User: What is the target, and where does the binder sit?

Expert: The target is the lactose-specific IIA component of a bacterial phosphotransferase system. The binder, a nanobody, is modelled against a site made of helices. Every effect on binding described here, like every structure, comes from prediction rather than experiment.

User: Here are the sequences, each numbered sequentially rather than by an antibody scheme.

Target: MDKTTIEQLNSAAMQIILHAGDCRNLLNEAINDLLDDKSEEEVKEKITQAKKEITKAHVIQTDMIQSSINEEELQTTLLFTHAQDTLMTINSEVNLVQSMIRLYRKLEK

Starting binder: EVQVVESGGGLVQPGGSLRLSCAASGFTFSLDVVAVAWYRQAPGNQHERVAIIVDGRYISYRDSVKGRFTISRDNAKNTGYLQMNSLKSEDTAVYYCATKFVLVDPDPEEFDYWGQGTQVTVSS

Predicted complex (target, then binder):
Amino acid sequence: MDKTTIEQLNSAAMQIILHAGDCRNLLNEAINDLLDDKSEEEVKEKITQAKKEITKAHVIQTDMIQSSINEEELQTTLLFTHAQDTLMTINSEVNLVQSMIRLYRKLEK
Amino acid sequence: EVQVVESGGGLVQPGGSLRLSCAASGFTFSLDVVAVAWYRQAPGNQHERVAIIVDGRYISYRDSVKGRFTISRDNAKNTGYLQMNSLKSEDTAVYYCATKFVLVDPDPEEFDYWGQGTQVTVSS
Repeated sequence: MDKTTIEQLNSAAMQIILHAGDCRNLLNEAINDLLDDKSEEEVKEKITQAKKEITKAHVIQTDMIQSSINEEELQTTLLFTHAQDTLMTINSEVNLVQSMIRLYRKLEK
Repeated sequence: EVQVVESGGGLVQPGGSLRLSCAASGFTFSLDVVAVAWYRQAPGNQHERVAIIVDGRYISYRDSVKGRFTISRDNAKNTGYLQMNSLKSEDTAVYYCATKFVLVDPDPEEFDYWGQGTQVTVSS
């Protein structure tokens, strides 16, 4: 694997990690807003912003996978593999936070 | 309704330049669209990705166009662009603009809206 391909994979990986991290921060803010009795609209807006960030990470991952130049071999780096794991973990956190918000509202009455 | 329309295609000689535009209506790039890509298809071939831009930070090009093509977007004008310089006969194709929205469950892998295409022909 040449240096240019390694640099491209690792650059994409850093962007994926960045957007996944921004998503996680927005999820934490949404929970804090919920606990501070902010409106349903304010909490939903933070969740929408978090989904926007994780969507950016998904598009980057898909583009790197689909646009690989070496059709004879699938290539990756340890950092890109870590980025994919991070992406899937944070995507699961999006789903869990939405479920927690629903549970909290039901218990609040 | 949401619409994506390409323009700027035409006939040019090798070495020439064209600027393709991708105009979006019914939404704005800054609010709803997270990615813009350009694809092309020559007769008898499959669609191939030419360039993609995500959030202005991630930009990727097909190797055969690197250094010659530049993708950009202008959210104030709801327009994406593909600047094509040093055109070669191999660049002859119909060019399509594709856009991706904020992720909705389930998570789709495809671009959400495509234009009808604009013809680019490079011949002497």

Consider serine in place of the binder's Asp55 and alanine in place of Asp107. Does that raise, lower, or preserve binding?

Expert: It lowers predicted binding. Asp55 in CDR2 rests against target His19 and forms a salt bridge with target Lys56, while Asp107 in CDR3 hydrogen-bonds to target His58. The variant cannot be placed reliably. Losing those polar contacts may matter, but neither substitution can be blamed alone.

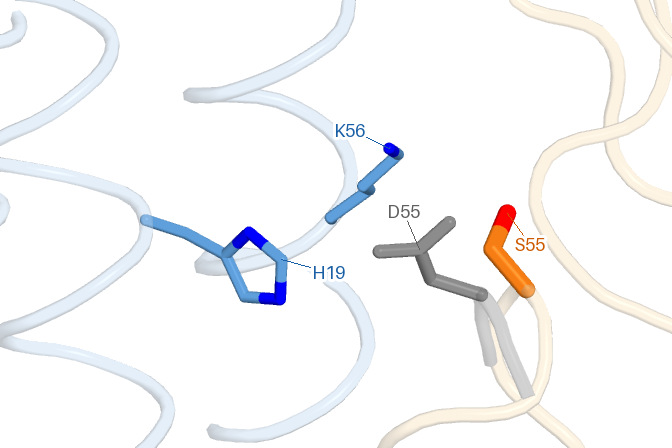
Serine in place of Asp55, overlaid on the earlier pose near target His19 and Lys56, with the old side chain gray, the new orange and target residues blue. Dashes in these pictures mark polar contacts in a single prediction; some don't hold up in repeat predictions, and the text doesn't count them.

User: True or false: with glutamine in place of Asp105, the binder holds less tightly than the starting design.

Expert: True, far less tightly in the prediction. This CDR3 aspartate has no stable target contact, yet the glutamine variant has no dependable placement. The contacts do not explain the loss.

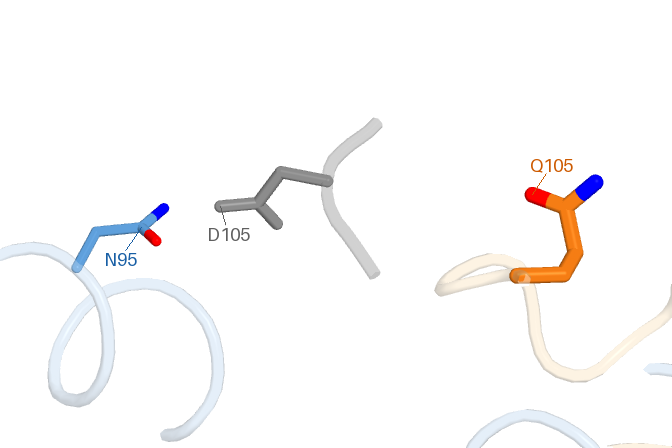
Glutamine in place of Asp105, overlaid on the earlier pose near target Asn95.

User: Is aspartate in place of Leu103 harmful or helpful?

Expert: Helpful, the prediction suggests, and this becomes the best design so far. This CDR3 position keeps its backbone hydrogen bond to target Thr55 but gives up leucine's packing there. An acidic side chain may better suit the surroundings, which include target Lys51.

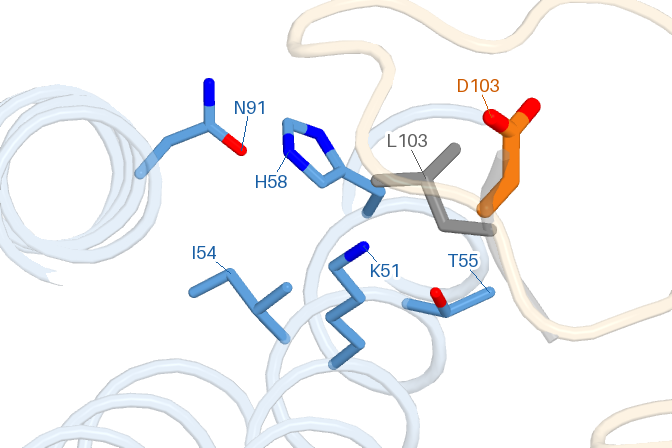
Aspartate in place of Leu103, with target Lys51, Thr55 and His58.

User: Does tryptophan in place of Arg57, with tyrosine in place of Lys100, disrupt association?

Expert: Yes, predicted association is severely disrupted. In CDR2, position 57 trades a glancing contact with target Leu18 for one with target Gln15. In CDR3, Lys100 brushes target Thr55 and Val59, whereas tyrosine presses on the valine alone. Added bulk or lost positive charge could be responsible, at either position.

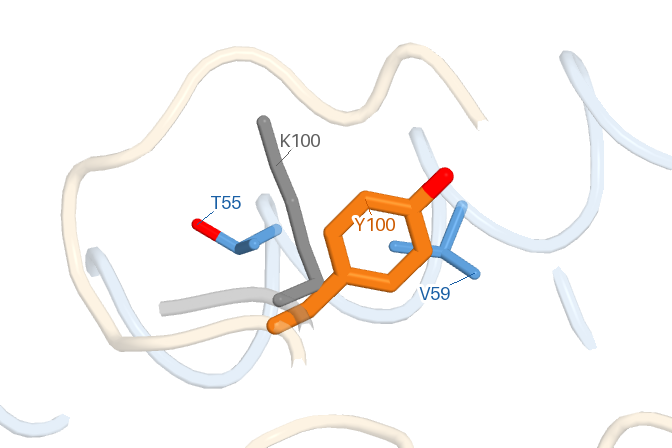
Tyrosine in place of Lys100, with target Thr55 and Val59.

User: Determine whether aspartate in place of Glu109 retains, exceeds, or falls short of the binding of the best design so far.

Expert: It roughly retains it, as modelled, and is not carried forward. Glu109 in CDR3 grazes target Thr62 and Gln66; the shorter aspartate reaches only the threonine. Binder Ser30 also loses its backbone hydrogen bond to target Lys52, apparently at little cost.

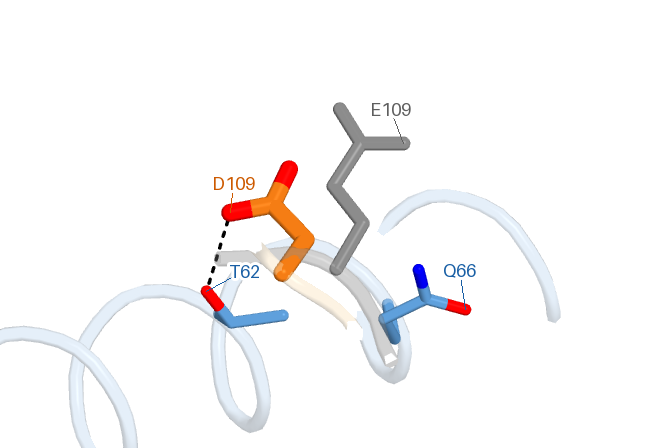
Aspartate in place of Glu109, with target Thr62 and Gln66.

User: Quick check on glycine in place of Asp55 and lysine in place of Pro106: gain, loss, or wash?

Expert: A predicted wash, so neither is kept. Glycine gives up the contact with target His19 and the salt bridge to target Lys56, which it now only skims. In CDR3, Pro106 lies against target Met88 and makes a backbone hydrogen bond to target His58, while lysine finds no lasting partner. Binder Ser30 again loses its bond. These contacts seem dispensable here, unless the substitutions offset each other.

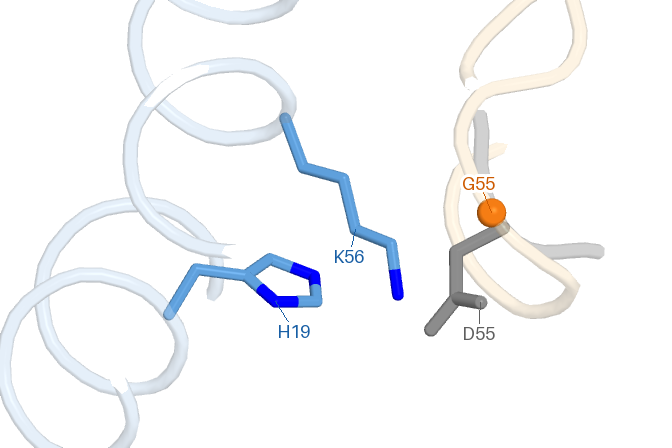
Glycine in place of Asp55, with target His19 and Lys56.

User: Consider tryptophan in place of Val54 and asparagine in place of Asp105. Does binding rise, fall, or hold?

Expert: Computed binding falls sharply. Val54 in CDR2 nestles against target Lys56, Val59 and Ile60, and in the best design so far Asp105 makes a backbone hydrogen bond to target His58. The variant's position is uncertain. Tryptophan may be too large, but replacing Asp105 is already costly in round two, so either could be responsible.

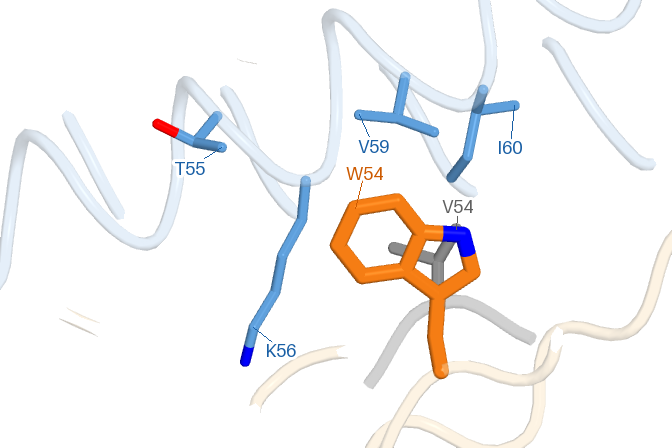
Tryptophan in place of Val54, with target Thr55, Lys56, Val59 and Ile60.

User: True or false: asparagine in place of Ser60, with glycine in place of Glu109, weakens binding.

Expert: False; it is predicted to bind more tightly, and both are kept. Ser60 in CDR2 hardly reaches target Asp63, whereas the longer asparagine hydrogen-bonds to it. Gly109 lightly touches target His58 and Thr62, no longer reaching target Gln66. The new bond is a plausible cause, though glycine's flexibility may also contribute.

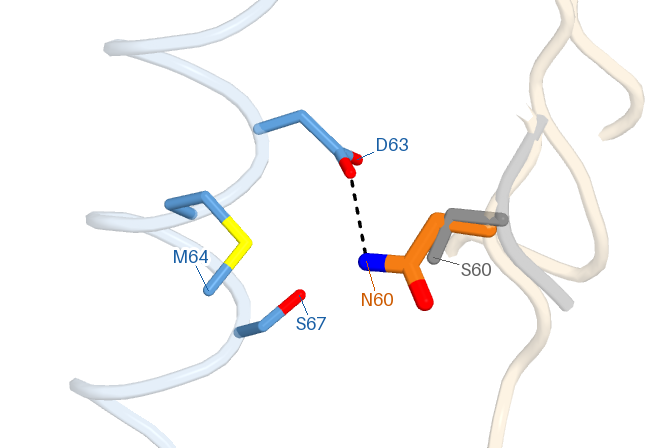
Asparagine in place of Ser60, with target Asp63, Met64 and Ser67.

User: Is glycine in place of Arg57, with serine in place of Glu110, harmful or helpful?

Expert: Helpful, by the prediction, and both join the best design so far. Position 57 only grazes target Gln15 before and after, and position 110 in CDR3 has no consistent contact in either form. Two long, charged side chains are gone, but the contacts leave the gain unexplained.

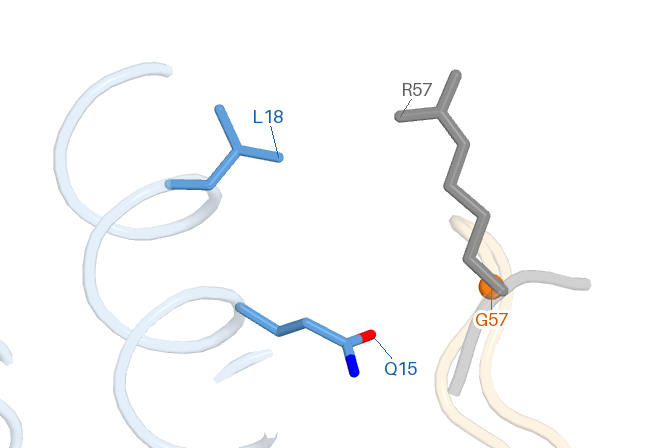
Glycine in place of Arg57, with target Gln15 and Leu18.

User: Does phenylalanine in place of Val54, with tyrosine in place of Asp55, disrupt association?

Expert: Yes, modelled association suffers greatly. Valine's fit against target Lys56, Val59 and Ile60 and aspartate's salt bridge to that lysine give way to a complex with no reliable arrangement. Adjacent aromatic rings may overcrowd this part of CDR2.

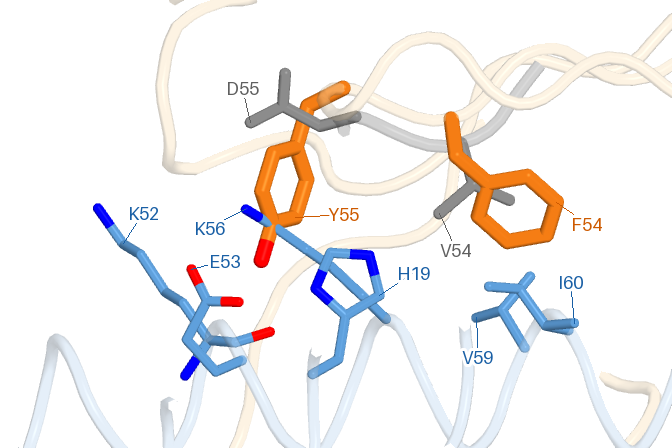
Phenylalanine in place of Val54 and tyrosine in place of Asp55, overlaid on the earlier pose near target His19, Lys56, Val59 and Ile60.

User: Determine whether leucine in place of Asp55, with alanine in place of Gly109, matches, exceeds, or falls short of the best design so far.

Expert: It falls far short in predicted binding. Leucine cannot form aspartate's salt bridge with target Lys56, and alanine may restrict the loop where glycine passes target His58 and Thr62. With no trustworthy placement for the variant, both explanations are tentative.

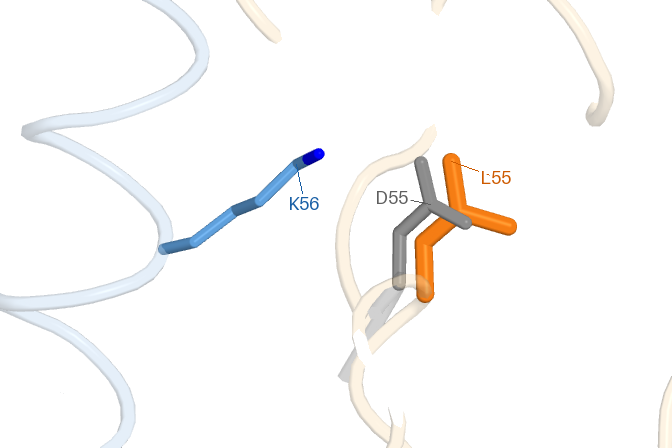
Leucine in place of Asp55, overlaid on the earlier pose near target Lys56.

User: Quick check on leucine in place of Asp103: gain, loss, or wash?

Expert: A predicted loss, so Asp103 stays. Aspartate now only brushes target Thr55, while leucine makes faint contact with target Thr48 and Lys51. This reversal agrees with round three and suggests that charge or polarity matters more here than packing.

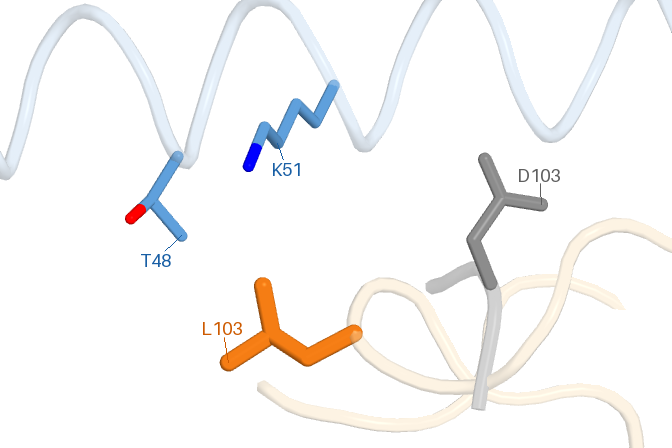
Leucine in place of Asp103, with the earlier binder overlaid on the new pose near target Thr48 and Lys51.

User: Consider glutamate in place of Asp55 and methionine in place of Lys100. Does that raise, lower, or preserve binding?

Expert: It lowers expected binding. Glutamate still lies against target Lys56, but its salt bridge moves to target Lys52. Methionine keeps lysine's packing with target Val59 and loses that with target Thr55. Either the redirected bridge or the missing lysine could account for the decline.

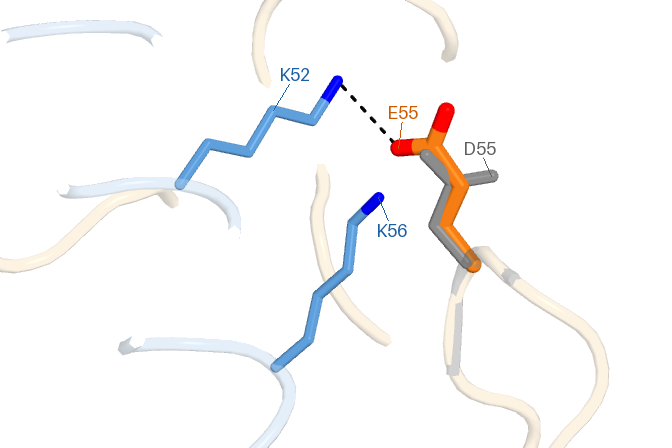
Glutamate in place of Asp55, with target Lys52 and Lys56.

User: True or false: tyrosine in place of Ala35, with lysine in place of Asn60, gives looser binding.

Expert: True, much looser as computed. In CDR1, tyrosine presses on target Val59, which alanine scarcely reaches. Position 60 switches its hydrogen bond from target Asp63 to target Ser67, and binder Asp55 gains a backbone hydrogen bond to target His19. However, the binder's framework Arg49 loses its bond to target Ser67, and binder Ile52 and Lys100 lose their packing with target Asp63 and Thr55, respectively. The larger side chains may displace more useful contacts than they add.

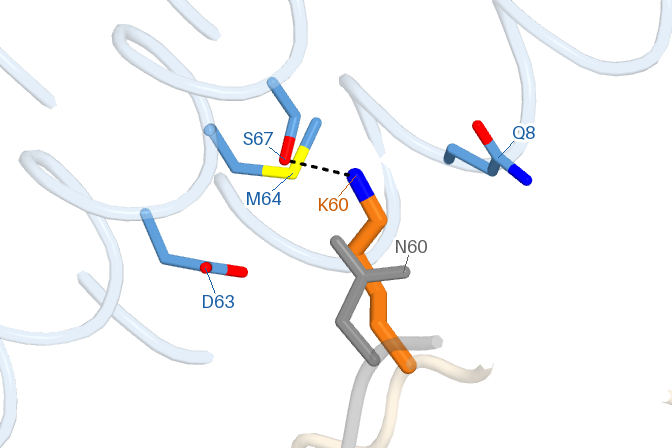
Lysine in place of Asn60, with target Gln8, Asp63, Met64 and Ser67.

User: Is histidine in place of Lys100, with serine in place of Gly109, harmful or helpful?

Expert: Harmful, according to the prediction. Histidine keeps the packing against target Val59 but not target Thr55, much as methionine does. Serine skims target Thr62 and Gln66 instead of target His58 and Thr62. Lysine's reach and charge may matter, although this round does not isolate them.

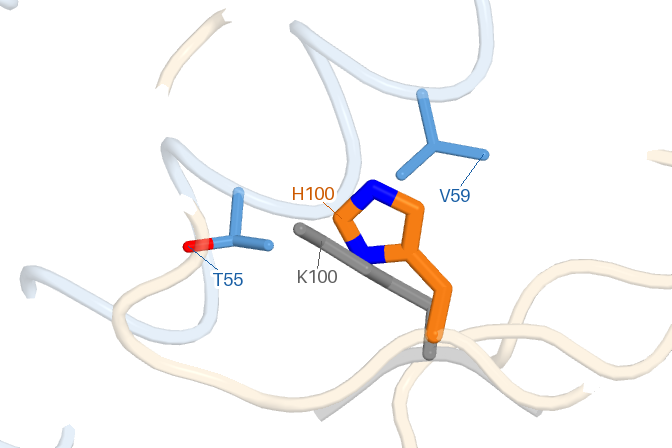
Histidine in place of Lys100, with target Thr55 and Val59.

User: Does phenylalanine in place of Ile52, with glutamine in place of Gly109, disrupt association?

Expert: Yes, predicted association is strongly disrupted. Ile52 in CDR2 sits against target Asp63, and phenylalanine extends that contact to target Val59. Glutamine trades glycine's light contacts for one with target Gln66. Binder Phe29 gains a backbone hydrogen bond to target Lys52, but binder Arg73 brings a like charge near that lysine. Binder Arg49 again loses its bond to target Ser67, and binder Lys100 its packing with target Thr55. The ring may be shifting the interface, though glutamine could contribute.

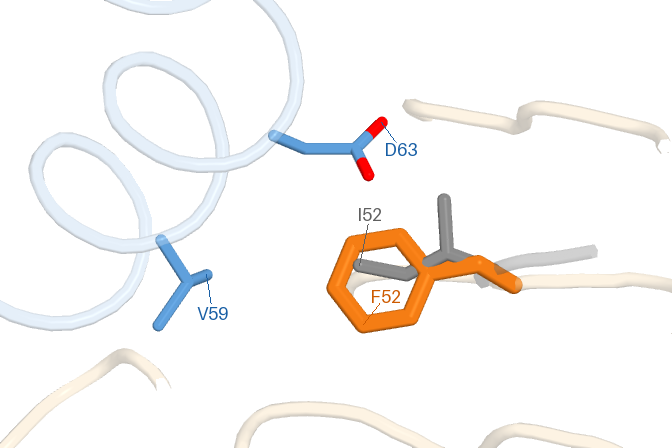
Phenylalanine in place of Ile52, with target Val59 and Asp63.

User: Which design is best overall?

Expert: The one from round nine, carrying Gly57, Asn60, Asp103, Gly109 and Ser110. Its predicted binding is far better than the starting design's, and its interface is modelled with confidence.

Final binder: EVQVVESGGGLVQPGGSLRLSCAASGFTFSLDVVAVAWYRQAPGNQHERVAIIVDGGYINYRDSVKGRFTISRDNAKNTGYLQMNSLKSEDTAVYYCATKFVDVDPDPGSFDYWGQGTQVTVSS

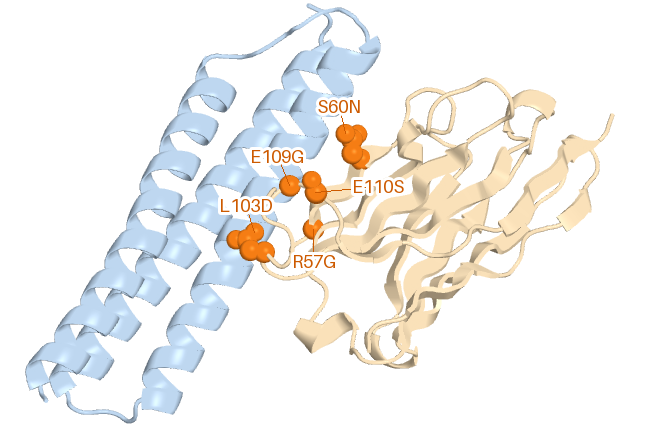
The whole final complex, with the target pale blue, the binder pale orange and side chains that differ from the start as orange spheres.

User: What does this target want from a binder?

Expert: The predictions favor compact hydrophobic side chains along the target helix: binder Val34, Ile52, Val54 and Val102 cover the stretch from target Lys51 to Asp63. Binder Tyr58 spans target Ala12, Gln15, Ile60 and Met64, and joins binder Arg49 and Asn60 in giving target Asp63 polar partners. Binder Lys100 lies across target Thr55 and Val59. Binder Asp55 pairs with target Lys56, although one variant tolerates glycine there.

Single substitutions support aspartate at binder positions 103 and 105. Small residues at 57, 109 and 110 are favored too, on evidence from paired changes only.

With the same caveat, the predictions argue against aromatic bulk at binder positions 35, 52 and 54, large hydrophobic residues at 55, lysine at 60, and replacing Lys100.